Researcher: The target is streptothricin hydrolase from Bacillota, or possibly one domain of it: MNALLVIDAQYGLIKQKNFKNEIKKIKELILTFKANKEIIIFTQHLDNDENNILFKDSPNVEIVKELKVYADYIVKKSTADAFFNTNLQDILIKHSIDNIVICGFNTEYCCMFTAIAGFDRGYKVTFIEDATGTVGDENLYEMPGLDIKDFVGSVLNWSNIIKVLYFDEFMEKR

The starting design is a 77-residue minibinder: HSPLVLAAIDALARVDSPEVQTSPEAVRELARELRDLLRENGVEVPEVFANVQTVNELDNLRHFVSKQAFKLEEAAQ

Predicted structure:
Amino acid sequence: MNALLVIDAQYGLIKQKNFKNEIKKIKELILTFKANKEIIIFTQHLDNDENNILFKDSPNVEIVKELKVYADYIVKKSTADAFFNTNLQDILIKHSIDNIVICGFNTEYCCMFTAIAGFDRGYKVTFIEDATGTVGDENLYEMPGLDIKDFVGSVLNWSNIIKVLYFDEFMEKR
Amino acid sequence: HSPLVLAAIDALARVDSPEVQTSPEAVRELARELRDLLRENGVEVPEVFANVQTVNELDNLRHFVSKQAFKLEEAAQ
């Protein structure tokens, strides 16, 4: 069974850049999973630090309404690893999930960390690189020329334990 | 989609095929085709892909082709 994990599609992250193309791809992924009656799980990051953009009492933590309406489950988390101290694995076991497909925000944090954690827990993991986005850039990491999505996608696919596809490649296989 | 993107999508299906998954010669032949495809599109082939022998190495080359294809398509818009 397949599950779509929509990682942290929350206003606090999405308002920081123009993520129109990523959101469109995420919505199309959601719709194809709905058409196949496959499970859609959203994660919602809640931070205890009042200086964090996703501070738990902020309206910034809200999942984008356009996408939230399709959620079968919402998993609240406080780390980059959506499995850590959450009910995510209990949900996956309940629905006999063995393959997880990852999209959402941020590419190099919650998306990457959750992908690796899913592999370690025995799931087949597919990472849809261009259906992820990040508020980070080359200036944040002081690495001129850094293309974060390219770097993360390359590291994950070249590891040969996580399959990285572009959105159009994944949709062709559906 | 550009011809290069369409070729990348086709390459993904071929890498996953039983023939390529089980035949070292099929791996080497598809790798040659992908390297030629990169050169035909003005993309220099990284040294790490000069000699592809395993399915894993081939899939890494496939991913590189996909990356270049989508980058070039975006740049053309």

Where do they meet?

Modeller: All structures and binding outcomes here are computed, not measured. The binder's fourth helix lies across target residues including Asp150, Asn157, Lys163 and Tyr166. Its first helix meets the acidic Glu169 and Glu172, and a loop rests against Trp158. Residues we mention above position 100 are the target's; the rest are the binder's. Each variant is compared with its parent, the best design so far.

Researcher: Phe49 touches Trp158, while Asp59 hydrogen-bonds to Asn157 and forms a salt bridge with Lys163. Would tyrosine in place of Phe49 and glutamate in place of Asp59 be a gain or a loss?

Modeller: Neither one, as predicted, so the parent stays. These conservative replacements keep the same contacts.

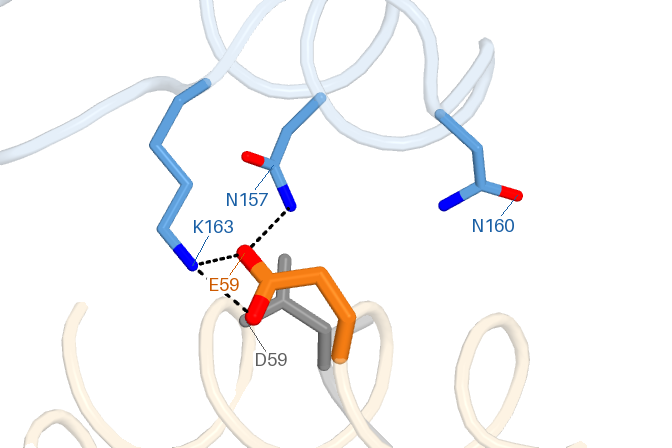
Glutamate in place of Asp59 near Asn157, Asn160 and Lys163, with the old side chain gray, the new one orange and target residues blue. Each close-up shows one of several predicted models, with close polar atoms joined by dashes; the discussion ignores those that don't recur across predictions.

Researcher: Leu12 touches Leu165 and Glu169; Val65 has no lasting target contact. Do serine in place of Leu12 and phenylalanine in place of Val65 strengthen, weaken or preserve binding?

Modeller: They strengthen it, by this estimate, and this becomes the parent. Ser12 touches only Glu169, and Phe65 makes no stable contact. Ile9 now reaches Asp168, and His63 reaches Gly153. A smaller residue at 12 may let the binder settle better, though neither change is isolated.

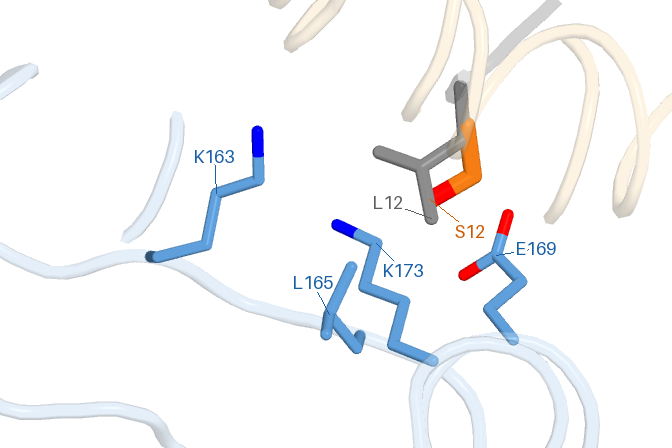
Serine in place of Leu12, near target Lys163, Leu165, Glu169 and Lys173.

Researcher: Asp59 pairs with Lys163, while Asn60 touches Trp158 and hydrogen-bonds to Asn160. Would asparagine in place of Asp59 and lysine in place of Asn60 disrupt binding?

Modeller: No, predicted binding looks undisturbed, and the parent stays. Asn59 bonds to Asn157 but loses the salt bridge; Lys60 keeps only the Trp158 contact.

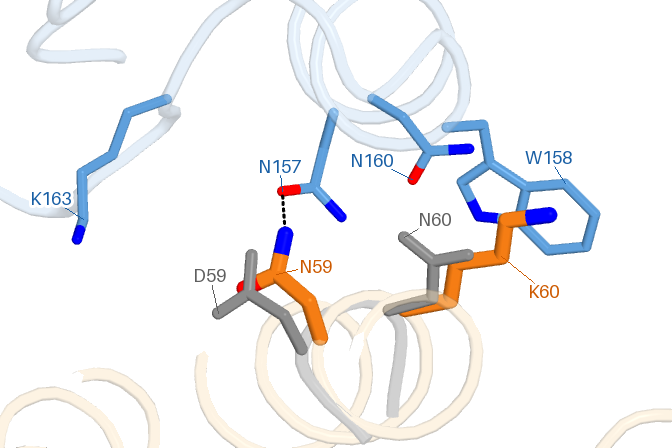
Asparagine and lysine in place of Asp59 and Asn60, near target Asn157, Trp158, Asn160 and Lys163.

Researcher: Phe49 rests on Trp158. Is a variant with glutamine in its place expected to keep, gain or lose binding?

Modeller: Likely to keep it, leaving the parent unchanged. Gln49 only grazes Trp158, suggesting that this aromatic pairing contributes little.

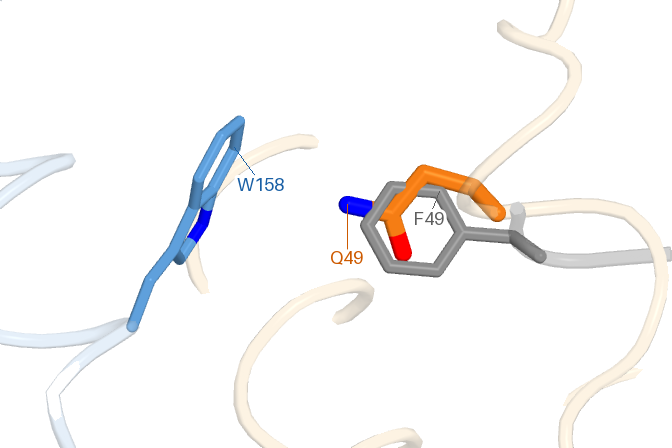
Glutamine in place of Phe49, beside target Trp158.

Researcher: Ser12 touches Glu169, and Phe70 lies against Tyr166 and Asp168. Would arginine in place of Ser12 and valine in place of Phe70 be a gain or a loss?

Modeller: A predicted loss, so both are dropped. Arg12 sits near the like charges of Lys163 and Lys173, and Asp16 loses its salt bridges to both. Val70 touches only Tyr166. Crowding, repulsion or reduced packing could each contribute.

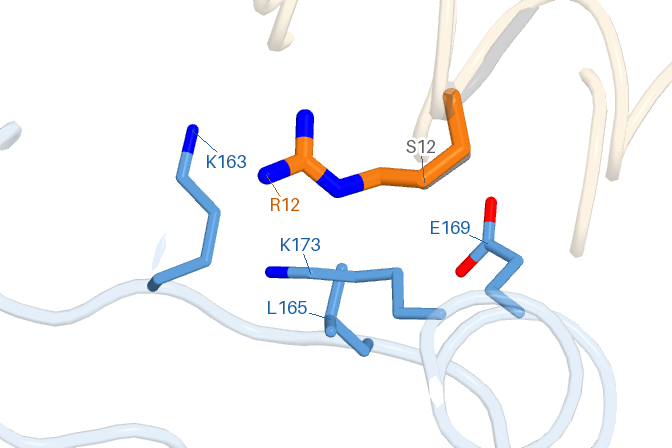
Arginine in place of Ser12, near target Lys163, Leu165, Glu169 and Lys173.

Researcher: Asn56 touches Asn160. Arg62, though near Lys163, forms a salt bridge with Glu169 and hydrogen-bonds to Asn157 and the Val164 backbone. What is your estimate for methionine in place of Asn56 and tyrosine in place of Arg62?

Modeller: They weaken binding greatly, by this estimate, and are discarded. Met56 still touches Asn160. Tyr62 hydrogen-bonds to Glu169, but the salt bridge and arginine's other hydrogen bonds vanish, as do hydrogen bonds from Asp59 and Asn60. Losing this polar network is a plausible cause, although methionine may share responsibility.

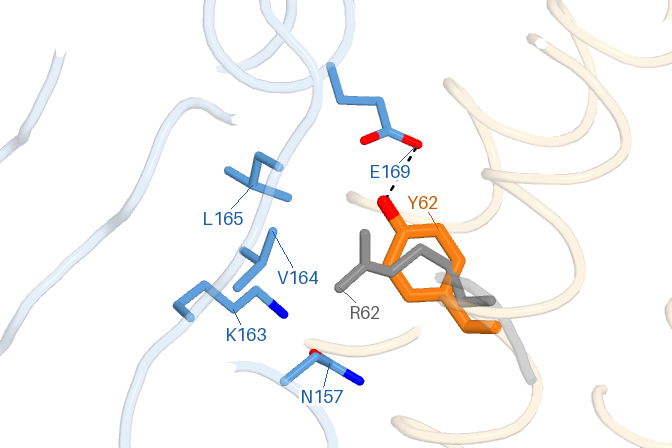
Tyrosine in place of Arg62, near target Asn157, Val164 and Glu169.

Researcher: Ile9 lies against Asp168, Glu169 and Glu172. Would arginine in its place disrupt binding?

Modeller: No, modelled binding looks undisturbed, and the parent stays. Arg9 keeps the Asp168 contact, loses Glu169 and forms a salt bridge with Glu172. The cost of shedding water may offset that attraction.

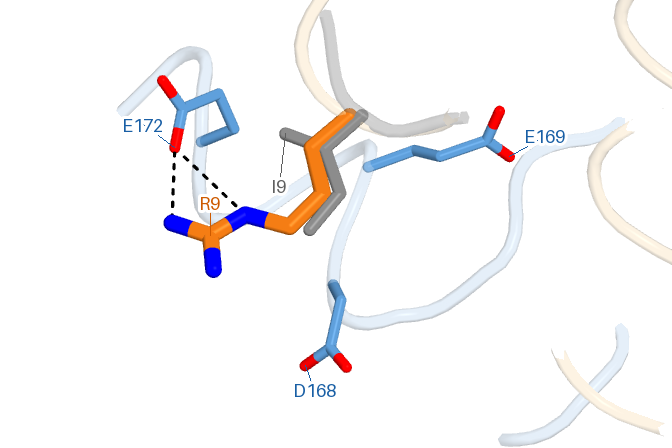
Arginine in place of Ile9, near target Asp168, Glu169 and Glu172.

Researcher: Asp59 pairs with Lys163, and Lys67 with Asp150. With threonine in place of Asp59 and asparagine in place of Lys67, should the variant keep, gain or lose binding?

Modeller: It is expected to keep it, so the parent stands. Thr59 hydrogen-bonds to Asn157 and Asn160, and Asn67 to Asp150 and Tyr166, perhaps compensating for the lost salt bridges.

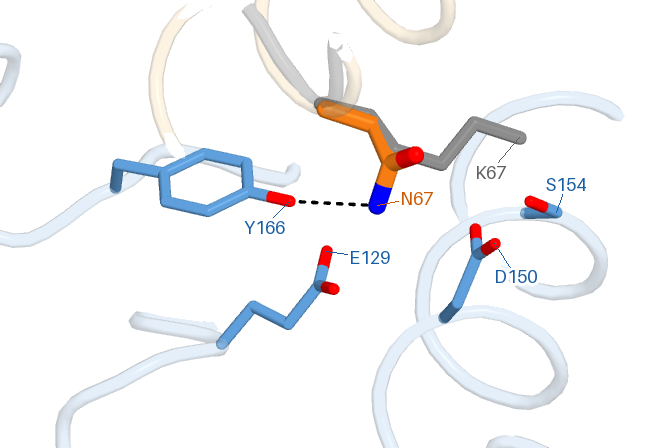
Asparagine in place of Lys67, near target Glu129, Asp150, Ser154 and Tyr166.

Researcher: Ser12 touches Glu169, and Arg62 links Asn157, Val164 and Glu169. Would leucine in place of Ser12 and tryptophan in place of Arg62 be a gain or a loss?

Modeller: A computed loss; neither is kept. Leu12 touches Leu165, Glu169 and Lys173. Trp62 lies against Lys163, Leu165 and Glu169 without arginine's polar bonds, and Asp16 loses its bridge to Lys163. Either those missing bonds or the bulk at 12 could be responsible.

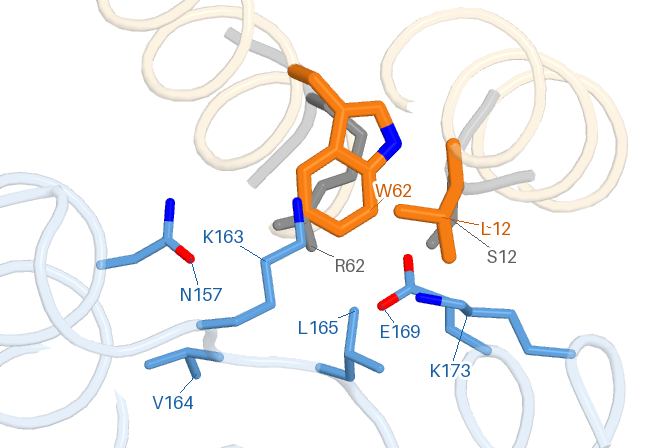
Leucine and tryptophan in place of Ser12 and Arg62, near target Lys163, Leu165, Glu169 and Lys173.

Researcher: Arg32, in the third helix, has no persistent target contact. Does glutamate in its place strengthen, weaken or preserve binding?

Modeller: Preserves it, by this estimate, and the parent stays. Glu32 is also away from the interface, probably why reversing the charge matters little.

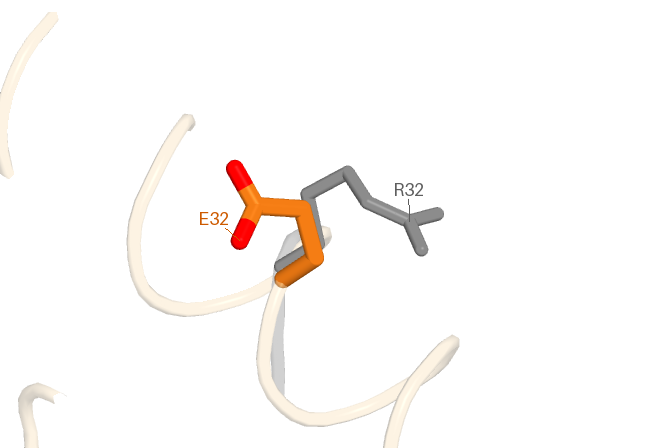
Glutamate in place of Arg32, with no target residue close enough to draw.

Researcher: Would leucine in place of Phe49, the loop residue against Trp158, disrupt binding?

Modeller: No, predicted binding holds, with no change of parent. Leu49 still touches Trp158, so a ring seems unnecessary here.

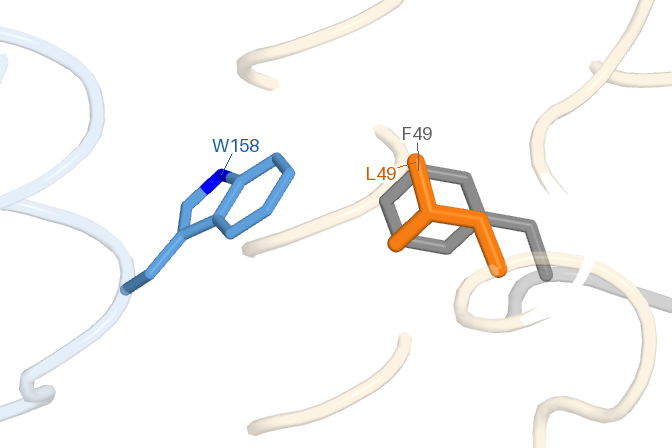
Leucine in place of Phe49, beside target Trp158.

Researcher: Asn60 touches Trp158 and hydrogen-bonds to Asn160. Is a variant with only lysine in place of Asn60 expected to keep, gain or lose binding?

Modeller: Likely to gain binding, and it becomes the parent. Lys60 rests on Trp158 but loses the Asn160 bond, while Arg62 loses its bond to Asn157, so the contacts don't explain the gain. Asparagine at 59 may have masked the benefit earlier.

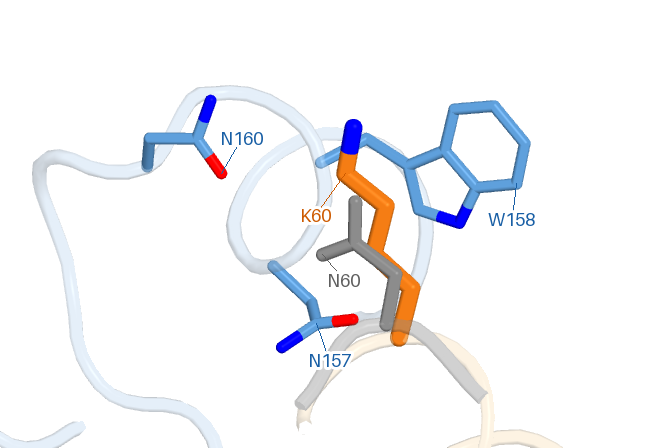
Lysine in place of Asn60, near target Asn157, Trp158 and Asn160.

Researcher: Ser12 touches Glu169, and Ala13 just brushes Lys173. Would glutamate in place of Ser12 and arginine in place of Ala13 be a gain or a loss?

Modeller: A predicted loss, so both are dropped. Glu12 forms salt bridges with Lys163 and Lys173, but also lies against Leu165 and the similarly charged Glu169, which may cost more. Arg13 scarcely reaches Glu172.

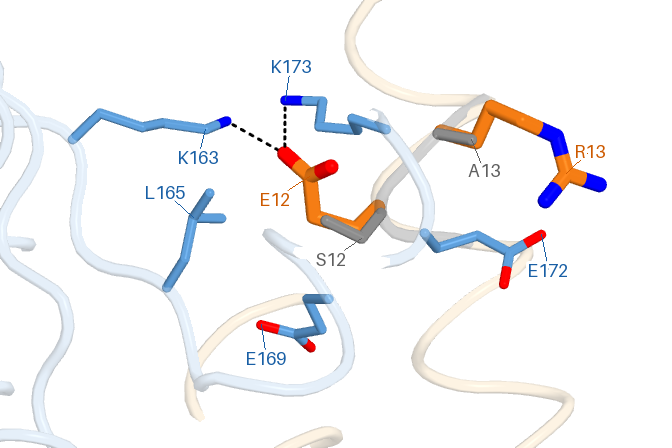
Glutamate and arginine in place of Ser12 and Ala13, near target Lys163, Glu169, Glu172 and Lys173.

Researcher: Ala8, in the first helix, grazes Glu169, and Asn56 touches Asn160. What is your estimate for asparagine in place of Ala8 and aspartate in place of Asn56?

Modeller: They weaken binding, by this estimate, and the parent stays. Asn8 rests against Glu169, Asp56 still touches Asn160, and Ser12 gains hydrogen bonds. These contacts offer no clear reason for the decline.

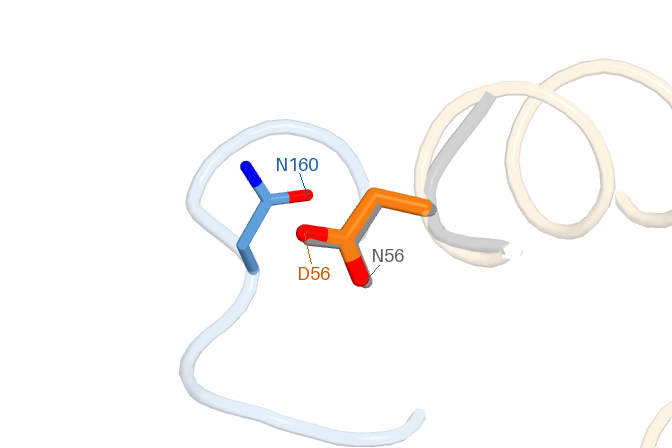
Aspartate in place of Asn56, beside target Asn160.

Researcher: Ser12 sits against Glu169. Would glutamate in place of Ser12, on its own, disrupt binding?

Modeller: Yes, predicted binding is weaker, so serine stays. Glu12 again bridges to Lys163 and Lys173 and touches Leu165 and Glu169, showing that the loss doesn't require Arg13. Since designs with leucine or arginine here also fare worse, limited room is a plausible common explanation.

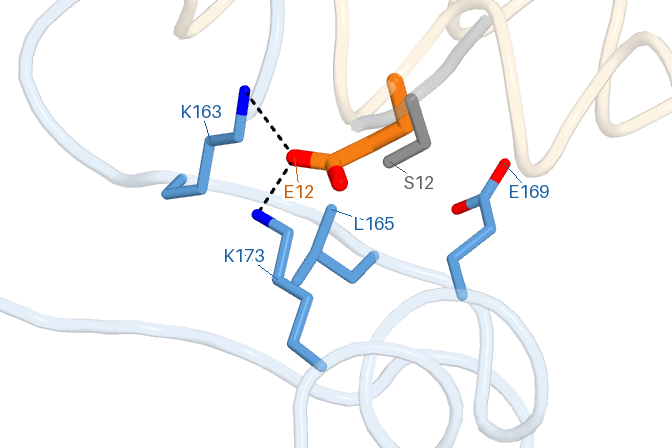
Glutamate in place of Ser12, near target Lys163, Leu165, Glu169 and Lys173.

Researcher: Gln68 has no stable target contact, and Phe70 touches Tyr166 and Asp168. With asparagine in place of Gln68 and tyrosine in place of Phe70, should the variant keep, gain or lose binding?

Modeller: It is expected to gain binding, and both changes are kept. Tyr70 stays against Tyr166 and hydrogen-bonds to Asp168, while Asn68 makes no lasting contact. Tyrosine's hydroxyl suits a carboxylate partner and may explain the gain, though the changes aren't separated.

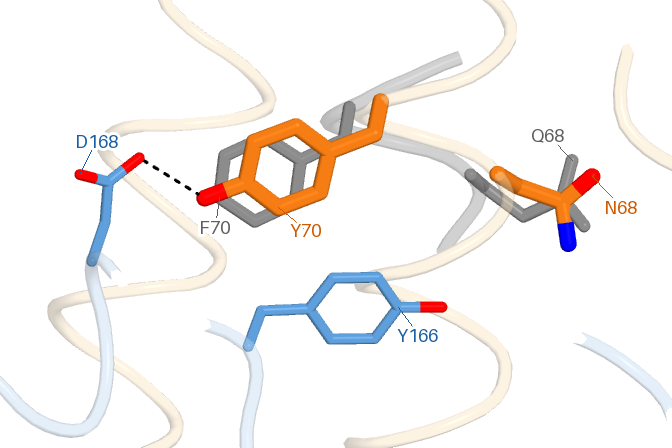
Asparagine and tyrosine in place of Gln68 and Phe70, with target Tyr166 and Asp168.

Researcher: Which design is best overall?

Modeller: That last variant, predicted to bind far better than the start. It carries Ser12, Lys60, Phe65, Asn68 and Tyr70: HSPLVLAAIDASARVDSPEVQTSPEAVRELARELRDLLRENGVEVPEVFANVQTVNELDKLRHFFSKNAYKLEEAAQ

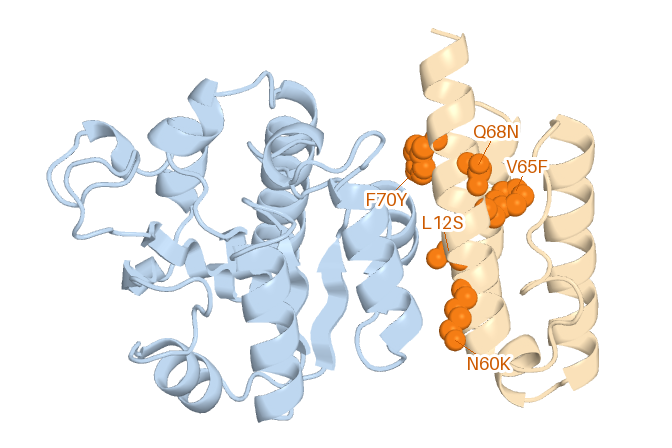
The final complex, with the target pale blue, the binder pale orange and side chains that differ from the start as orange spheres.

Researcher: What does this target want from a binder?

Modeller: The predictions favor a largely polar fourth helix, with arginine at 62 bonding to Glu169 and the Val164 backbone, lysine at 60 against Trp158, and tyrosine at 70 spanning Tyr166 and Asp168. The evidence for 62 and 70 comes from paired changes. In the first helix, they favor a small residue such as serine at 12.

Several unvaried residues also carry the modelled interface: Asp16 pairs with Lys163 and Lys173, His63 lies against Gly153 and Val164, Ser66 bonds to Glu169, and Lys71 pairs with Asp150. Positions 9, 32, 49, 59 and 67 appear more tolerant.

The predictions disfavor larger residues at 12, even one that adds salt bridges, as well as the variants with aromatics at 62 and the combination of Asn8 with Asp56.